# Exploring side-chain swaps in a minibinder against Gp39

The target is Gp39, with this sequence: MSFRKRIVFKNRFNKKVMVRHIIFNEDNLTITTTDVPNYAKYFTNEDYAMLVCRIIDEVENVHTMLEDCKQVFVITNVKRDSDKYLRTIVKRDDNTPVPAWTTDITDAMTFTSFDSMAILCNFIDAFRERDTQAKCGHQMIYK

The starting minibinder has this sequence: MIRVLSVIDFGDGTINVYHNQGPYPIILKREPLGKGTVFEAQVNVPGIDEHVDFATAKQLKRYLKERLGVSDEDIKLLMRKLKVN

Backbone model:
């Protein structure tokens, strides 16, 4: 599959938003939006994406466009209730590299290669403290 | 066809589902929408690359079983991890 795009448009407040949910109920179509690329719905079928664009254009009186999505990965700590996403590697006073974690996925270190992420995951697991277990994750970001 | 190997719960309604069909987890989400709940699946396995929304847990369960070939036992595990009654 080479097609991977999200739907963007300017809403009635002239702000750029992305389609997040498309929900069909018996009588109702619900479309929600987000300004956070990680939450945006992506489409892998061009005909369907264009159909949805036409529907939104008509219903909301807006001009939708298709925008490329980039698949990226993040590392997660499965043993924490918070600070779950790897932000960076920092040095302690003795130059020992240690992970720094964040509660905010938007601050998370991202990888465009699964293999690159897995290498760092394995490194963290090899030197992990008792409250750490790194696992590979998945998120979408704006180009 | 897809066998669940492990599940990571992020505590915010998102779970990563690691499975036997490749290195990319299936990402399932449950989140509120108004008075109700919406569910999402992001899937990247051989032959299936899609992001699907569901209005109900029943629709999600059907998707897991019929589209992805997940066993009833694994579906029960996933619903428990997703905190679906």
């Amino acid at each position: 599959m080479s097609f991977r795009k999200r739907i963007v448009f300017k809403n009635r407040f002239n702000k750029k938003v992305m389609v997040r949910h498309i929900i069909f109920n018996e009588d109702n179509l619900t479309i929600t939006t987000t300004d956070v690329p990680n939450y945006a719905k992506y489409f892998t079928n061009e005909d369907y994406a264009m159909l949805v664009c036409r529907i939104i254009d008509e219903v909301e009186n807006v001009h939708t466009m298709l925008e490329d999505c980039k698949q990226v990965f993040v590392i997660t700590n499965v043993k924490r209730d918070s600070d779950k996403y790897l932000r960076t590697i920092v040095k302690r006073d003795d130059n020992t590299p240690v992970p720094a974690w964040t509660t905010d996925i938007t601050d998370a270190m991202t990888f465009t290669s699964f293999d690159s992420m897995a290498i760092l995951c394995n490194f963290i697991d090899a030197f992990r403290e008792r409250d750490t277990q790194a696992k590979c994750g998945h998120q979408m970001i704006y180009k | 066809m897809i066998r669940v190997l492990s599940v990571i719960d992020f505590g915010d309604g998102t779970i990563n589902v690691y499975h036997n069909q490749g290195p990319y987890p299936i990402i399932l989400k449950r989140e509120p929408l108004g008075k109700g709940t919406v569910f999402e699946a992001q899937v990247n396995v051989p032959g299936i690359d899609e992001h699907v929304d569901f209005a109900t847990a029943k629709q999600l369960k059907r998707y897991l079983k019929e589209r992805l070939g997940v066993s009833d036992e694994d579906i029960k595990l996933l619903m428990r991890k997703l905190k679906v009654n």

All structures and binding effects described here are computed, and none has been measured.

## Step 1

The binder takes two swaps, D to E at position 49 and D to G at position 53. Together they are predicted to weaken binding greatly.

Both sites lie on strand 5. Binder D49 forms a salt bridge with target R4 and a backbone hydrogen bond with target T44. Binder D53 pairs with target K41, rests against target H21 and hydrogen-bonds to the backbone of target I22. E keeps its predecessor's charge while G removes a side chain altogether, so position 53 is the likelier cause, although the variant cannot be placed reliably on the target.

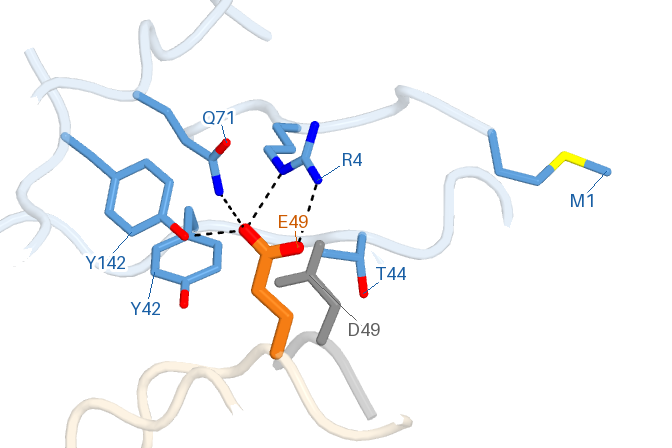
The D to E swap at position 49, with the old side chain in gray, the new one in orange, and target residues including R4, T44 and Y142 in blue. These views use one predicted model apiece and draw its polar contacts as dashes; only those that persist from model to model count as bonds in the text.

## Step 2

Made on the starting design, N to T at position 16 and D to T at position 49 are predicted to impair binding severely.

Binder N16, on strand 2, only grazes target C136, G137 and H138. At position 49, a neutral T cannot supply the charge that pairs with target R4. That loss may contribute, but there is no dependable model of the new contacts.

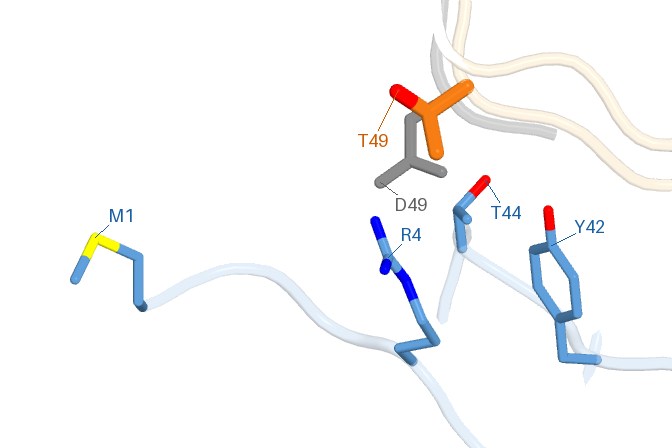
The D to T swap at position 49, with target R4, Y42 and T44.

## Step 3

Swapping E to D at position 40 and V to R at position 43 is predicted to weaken binding sharply.

On strand 4, binder E40 lies against target H21 and hydrogen-bonds to it, while binder V43 brushes target Y42. The shorter D may not reach its partner, and R brings bulk and positive charge to a formerly small, nonpolar site. The variant's placement is too uncertain to confirm either idea.

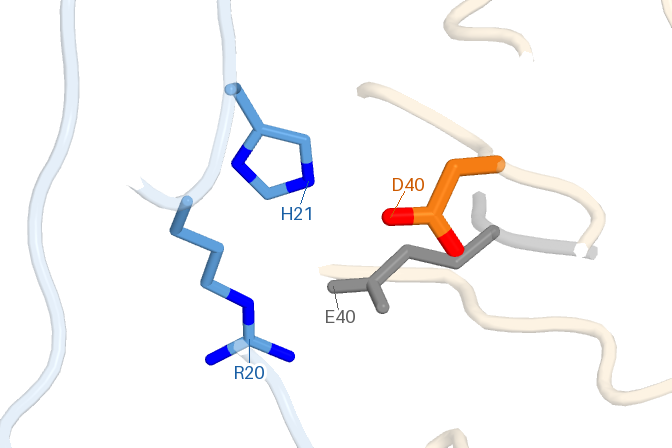
The E to D swap at position 40, with target R20 and H21.

## Step 4

Next come K to E at position 29 and H to V at position 51, a pair predicted to impair binding greatly.

Binder K29, on strand 3, makes only glancing contact with target Y39. Binder H51, on strand 5, sits against target K41 and Y42, with hydrogen bonds involving the backbone at both. V has neither a ring nor polar side-chain atoms, which could undermine this arrangement, though no trustworthy complex emerges to show it.

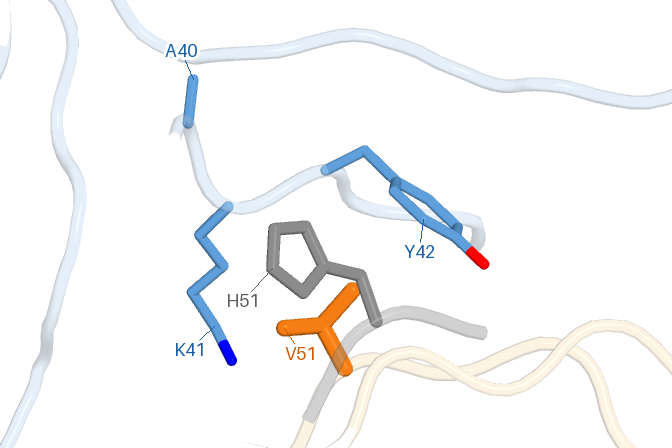
The H to V swap at position 51, with target A40, K41 and Y42.

## Step 5

With E to Q at position 40 and D to Q at position 49, binding is predicted to weaken.

Each swap replaces an acid with a neutral amide. Q could in principle still hydrogen-bond to target H21, but it cannot form a salt bridge with target R4. Lost charge is a plausible explanation, although the variant's contacts remain unresolved.

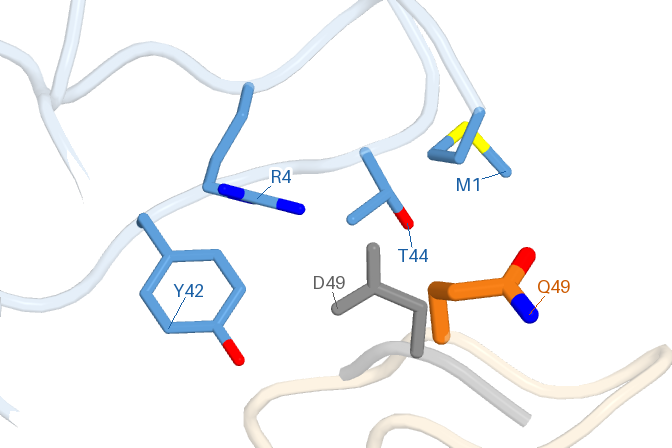
The D to Q swap at position 49, with target R4, Y42 and T44.

## Step 6

Two loop swaps, P to L at position 23 and A to L at position 55, are predicted to weaken binding substantially.

Binder P23 leans on the ring of target F114, and binder A55 skims target I23, F24 and N25. Replacing P may loosen its loop, while enlarging A may crowd the target. The variant has no reliable bound position against which to check these guesses.

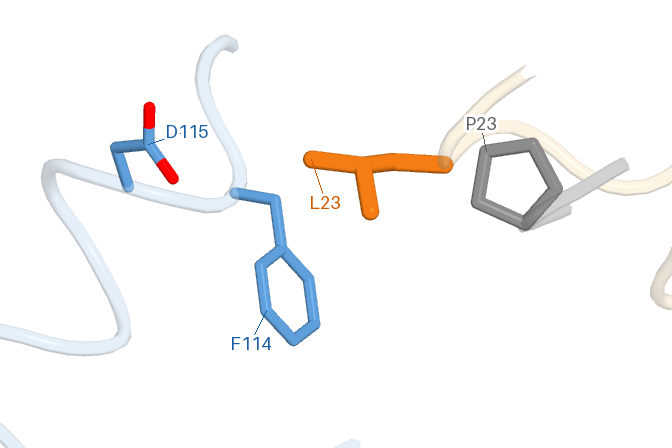
The P to L swap at position 23, with target F114 and D115.

## Step 7

This step combines P to M at position 23 with D to L at position 53, and is predicted to impair binding severely.

A flexible M replaces the rigid ring beside target F114. L resembles D in shape, but its side chain can neither pair with target K41 nor hydrogen-bond to the backbone of target I22. Shape alone may be insufficient there, though how this variant would dock is unclear.

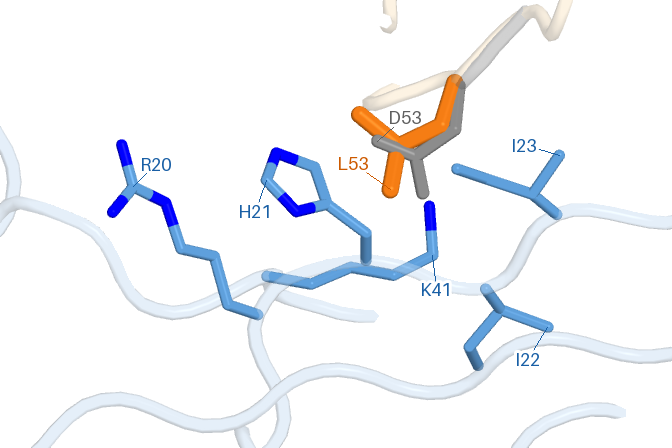
The D to L swap at position 53, overlaid on the earlier design's pose, with target H21, I22 and K41.

## Step 8

Changing I to Q at position 8 and V to Q at position 38 is predicted to weaken binding greatly.

Binder I8, on strand 1, nestles against target V78 and K135. Binder V38, on strand 4, meets target H21 and I23. Burying an amide is costly unless it finds hydrogen-bond partners, so Q probably suits these patches poorly. The modelling offers no firm picture of the new interface.

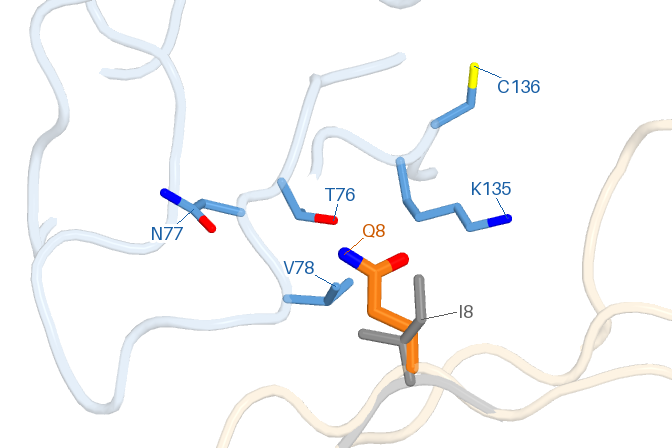
The I to Q swap at position 8, overlaid on the earlier design's pose, with target T76, V78 and K135.

## Step 9

The swaps D to V at position 49 and K to G at position 83 are predicted to impair binding.

Binder K83 sits in a loop without lasting contact with the target, so any effect there is probably indirect. V removes the charge facing target R4, the more obvious cost, but the bound arrangement is again uncertain.

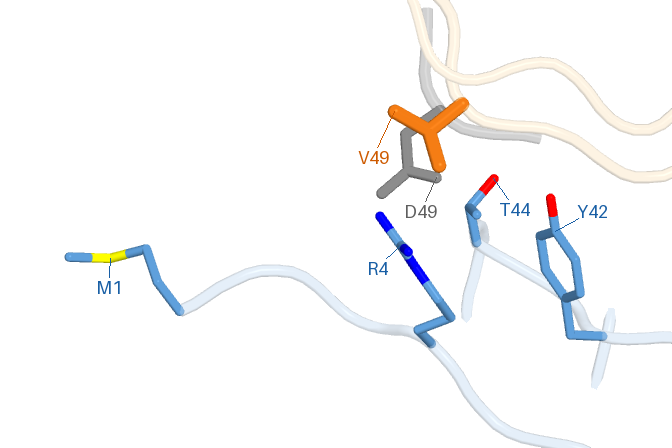
The D to V swap at position 49, with target R4, Y42 and T44.

## Step 10

On strand 3, I to L at position 27 and K to T at position 29 are predicted to weaken binding.

Binder I27 rests against target H138, whereas L27 only grazes target Q139. Binder T29 gives up the faint contact with target Y39, and binder E31 loses its hydrogen bond to target H21. Other contacts appear, including a salt bridge from binder E40 to target R20, but they apparently fail to compensate.

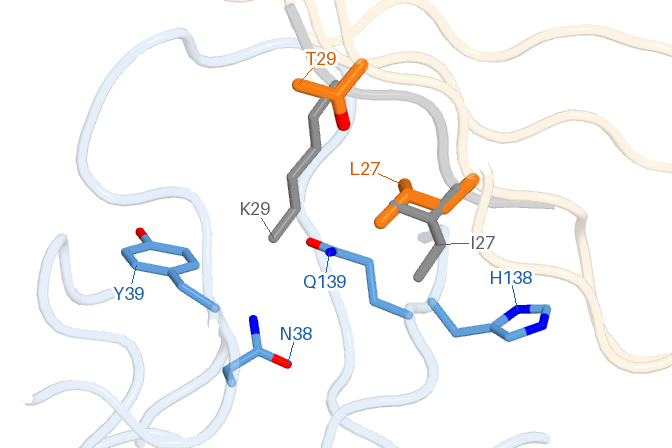
The I to L swap at position 27 and K to T swap at position 29, with target Y39, H138 and Q139.

## Step 11

Pairing D to L at position 53 with A to L at position 55 is predicted to impair binding greatly.

L53 lacks the acid that engages target K41 and I22, and L55 adds bulk near target N25. No credible docking results. Every variant lacking binder D53 has fared much worse, which suggests that this acid matters, although it is never changed alone.

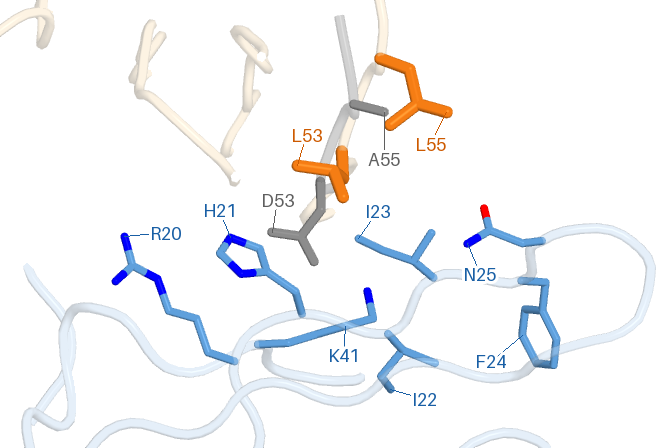
The D to L swap at position 53 and A to L swap at position 55, with target H21, I22, N25 and K41.

## Step 12

Here the swaps are Y to V at position 24 and D to I at position 49. They are predicted to weaken binding.

In its loop, binder V24 keeps the contact with target F73 and adds target M140. Binder I49 still lies against target T44 and retains the backbone hydrogen bond, but the salt bridge to target R4 disappears. This suggests that preserving the backbone contact does not make up for losing the charge.

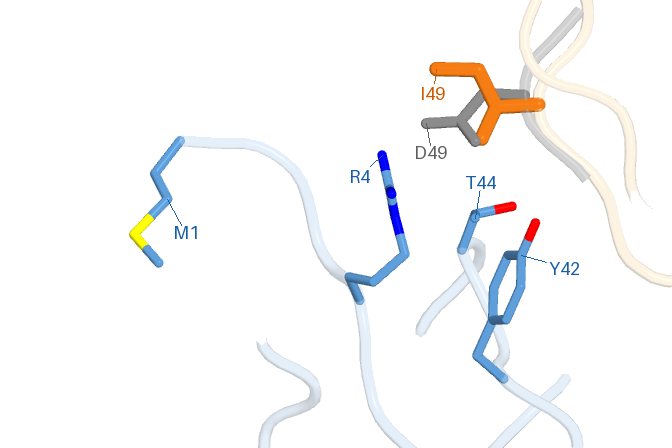
The D to I swap at position 49, with target R4, Y42 and T44.

## Step 13

Swapping E to Y at position 50 and A to W at position 55 is predicted to impair binding sharply.

Binder E50, on strand 5, only brushes target Y42 and T44, and binder A55 is similarly lightly engaged. Light contact need not mean spare room: W may be too large beside target I23, F24 and N25. Without a dependable complex, crowding remains a guess.

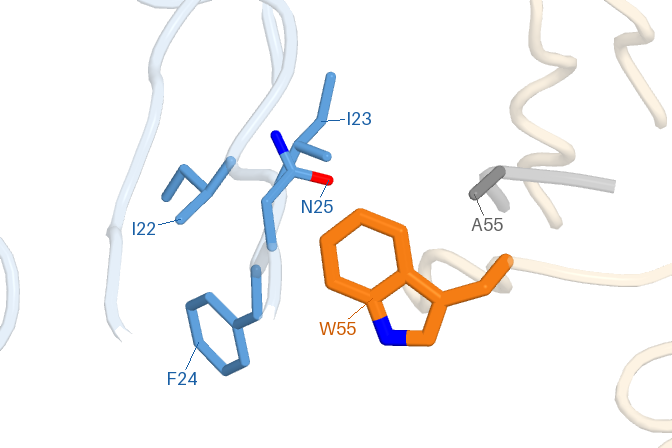
The A to W swap at position 55, with target I23, F24 and N25.

## Step 14

Together, F to R at position 10 and Y to F at position 24 are predicted to leave binding about unchanged.

On strand 1, binder F10 lies against target T76, whereas R10 merely skims target D81 and Y85. Binder F24 keeps target F73 and extends across target F114, H138, Q139 and M140. Elsewhere, binder E40 gains a salt bridge to target R20, while binder Q42 and H51 lose interactions with target Y42. Gains and losses may cancel. The starting sequence remains the best design so far.

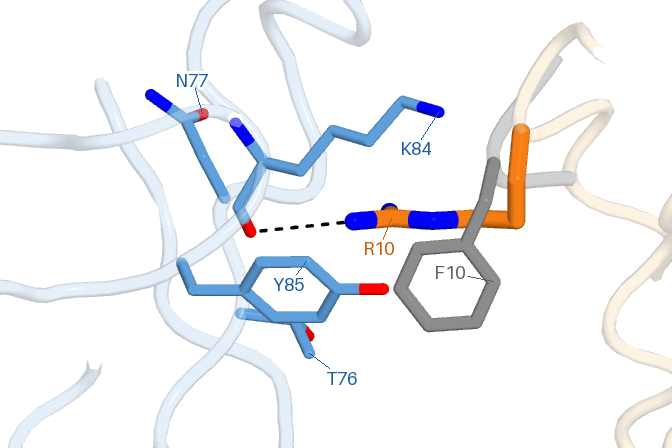
The F to R swap at position 10, with target T76, K84 and Y85.

## Step 15

The swaps N to S at position 16 and N to Q at position 44 are predicted to strengthen binding greatly.

Binder N44, on strand 4, only grazes target R4 and Q71. Q carries the same amide on a longer arm and hydrogen-bonds to target Q71, probably thanks to that reach. Binder S16 makes no persistent contact, but its smaller size might help neighbours settle. Binder P23 gains a backbone hydrogen bond to target H138, binder P25 meets target M140, and binder F10 shifts from target T76 to Q139.

Neither swap can be credited alone. Both are carried forward in the best design so far.

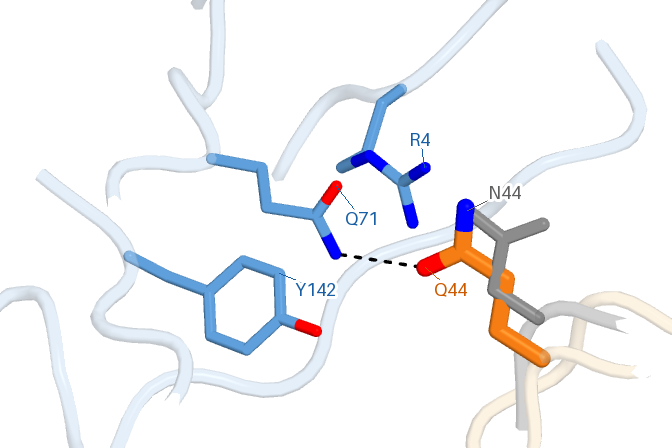
The N to Q swap at position 44, with target R4, Q71 and Y142.

## Step 16

Against the best design so far, D to N at position 9 and D to N at position 49 are predicted to impair binding.

Binder N9, on strand 1, loses a faint contact with target K84. Binder N49 preserves the contacts with target T44 but lacks the salt bridge to target R4. Since N is nearly the same size as D, charge is the likely issue at one or both sites.

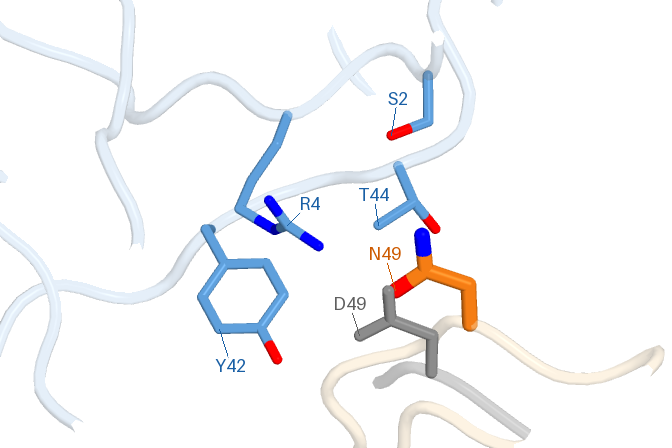
The D to N swap at position 49, with target R4, Y42 and T44.

## Step 17

With Y to H at position 18 and E to N at position 50, binding is predicted to weaken.

Binder Y18, on strand 2, lies against target H138 and hydrogen-bonds to its backbone. The shorter H keeps only a glancing contact, suggesting that the reach of Y matters. Binder N50 brushes target Y42 and T44 as E did, though binder H51 loses its hydrogen bond to the backbone of target Y42.

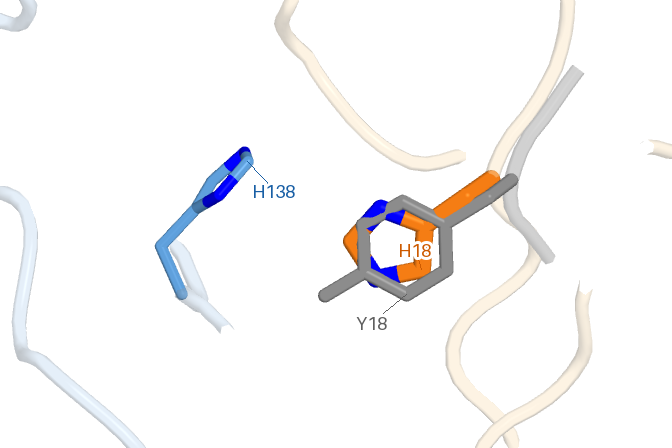
The Y to H swap at position 18, with target H138.

## Step 18

Changing G to D at position 11 and D to E at position 49 is predicted to improve binding.

Binder E49 retains the interactions with target R4 and T44, and its longer side chain adds a hydrogen bond to target Y142. Binder D11 brings a previously unengaged loop position against target D81. Such like charges normally repel, but neighbouring binder D12 gains a salt bridge to target K84, which may offset the cost. Binder Y24 and P25 also gain contacts, while binder F10 and H51 give some up.

Both swaps join the best design so far. The result also points toward G53 as the problem in step 1, although the surrounding sequence differs.

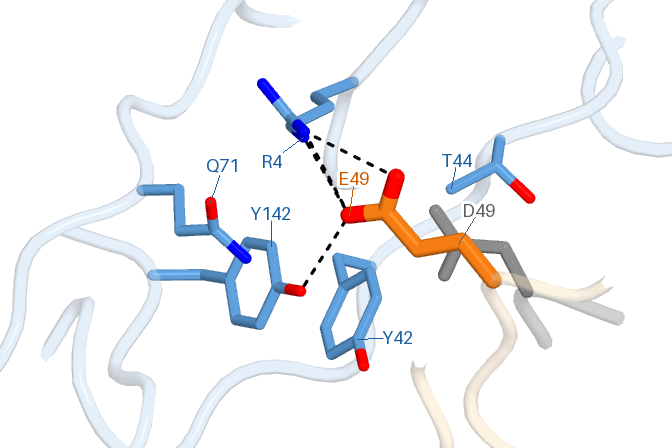
The D to E swap at position 49, with target R4, T44 and Y142.

## Step 19

The swaps D to H at position 9 and E to N at position 50 are predicted to weaken binding greatly.

Binder H9 gains a backbone hydrogen bond to target K84, but binder D12 loses its salt bridge to that residue and binder D11 leaves target D81. Binder N50 keeps its light contact with target Y42 and T44. A disturbed loop may be responsible, yet with gains elsewhere, the contacts do not explain the size of the drop.

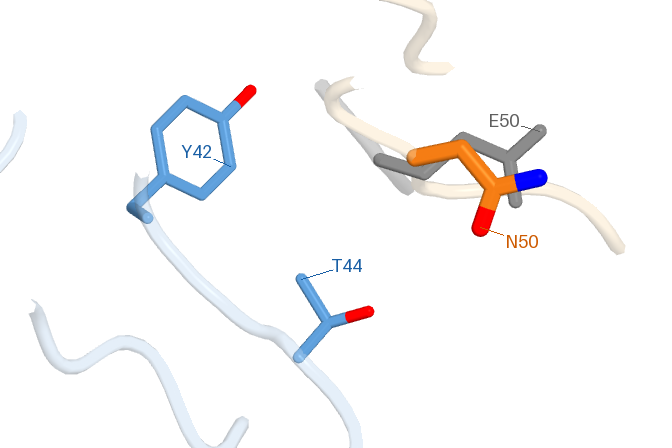
The E to N swap at position 50, with target Y42 and T44.

## What this target wants from a binder

The best design overall comes from step 18 and carries D11, S16, Q44 and E49. Together, these swaps are predicted to strengthen binding greatly over the start, and the interface is modelled with confidence.

Its sequence is: MIRVLSVIDFDDGTISVYHNQGPYPIILKREPLGKGTVFEAQVQVPGIEEHVDFATAKQLKRYLKERLGVSDEDIKLLMRKLKVN

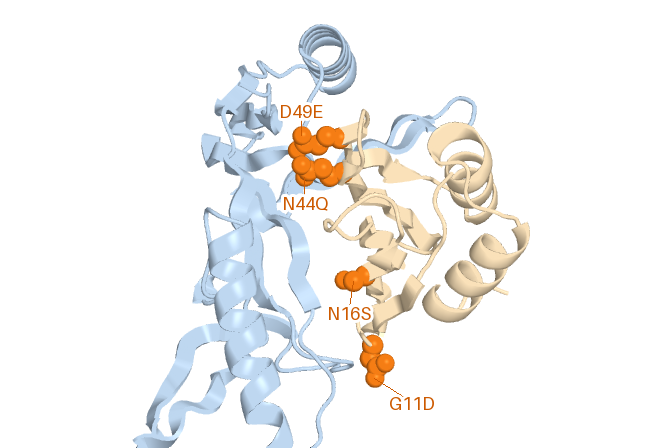
The whole final complex, with the target in pale blue, the binder in pale orange and side chains that differ from the start as orange spheres.

Because swaps always come in pairs, preferences at single positions are inferences. On binder strand 5, the predictions favor an acid at position 49 facing target R4, with E also reaching target Y142. They favor keeping H51 against target K41 and Y42, and D53 paired with target K41.

Elsewhere, they favor polar side chains with enough reach: binder Q44 for target Q71, binder Y18 for target H138, and binder E31 and E40 around target R20 and H21. The small binder S16 hydrogen-bonds to target Q139 in the final model, and the acidic loop containing binder D11 and D12 engages target K84.

Nonpolar contacts complete the interface. The predictions favor binder I8 against target V78, binder V38 against target H21 and I23, and binder I27 beside target Q139. The rings of binder P23, Y24 and P25 cover target F73, F114, H138 and M140.

The predictions argue against pairs of swaps that remove the charge at binder position 49 or 53, make positions 8 and 38 polar, replace P23, E50 or H51, or put a bulky side chain at position 55.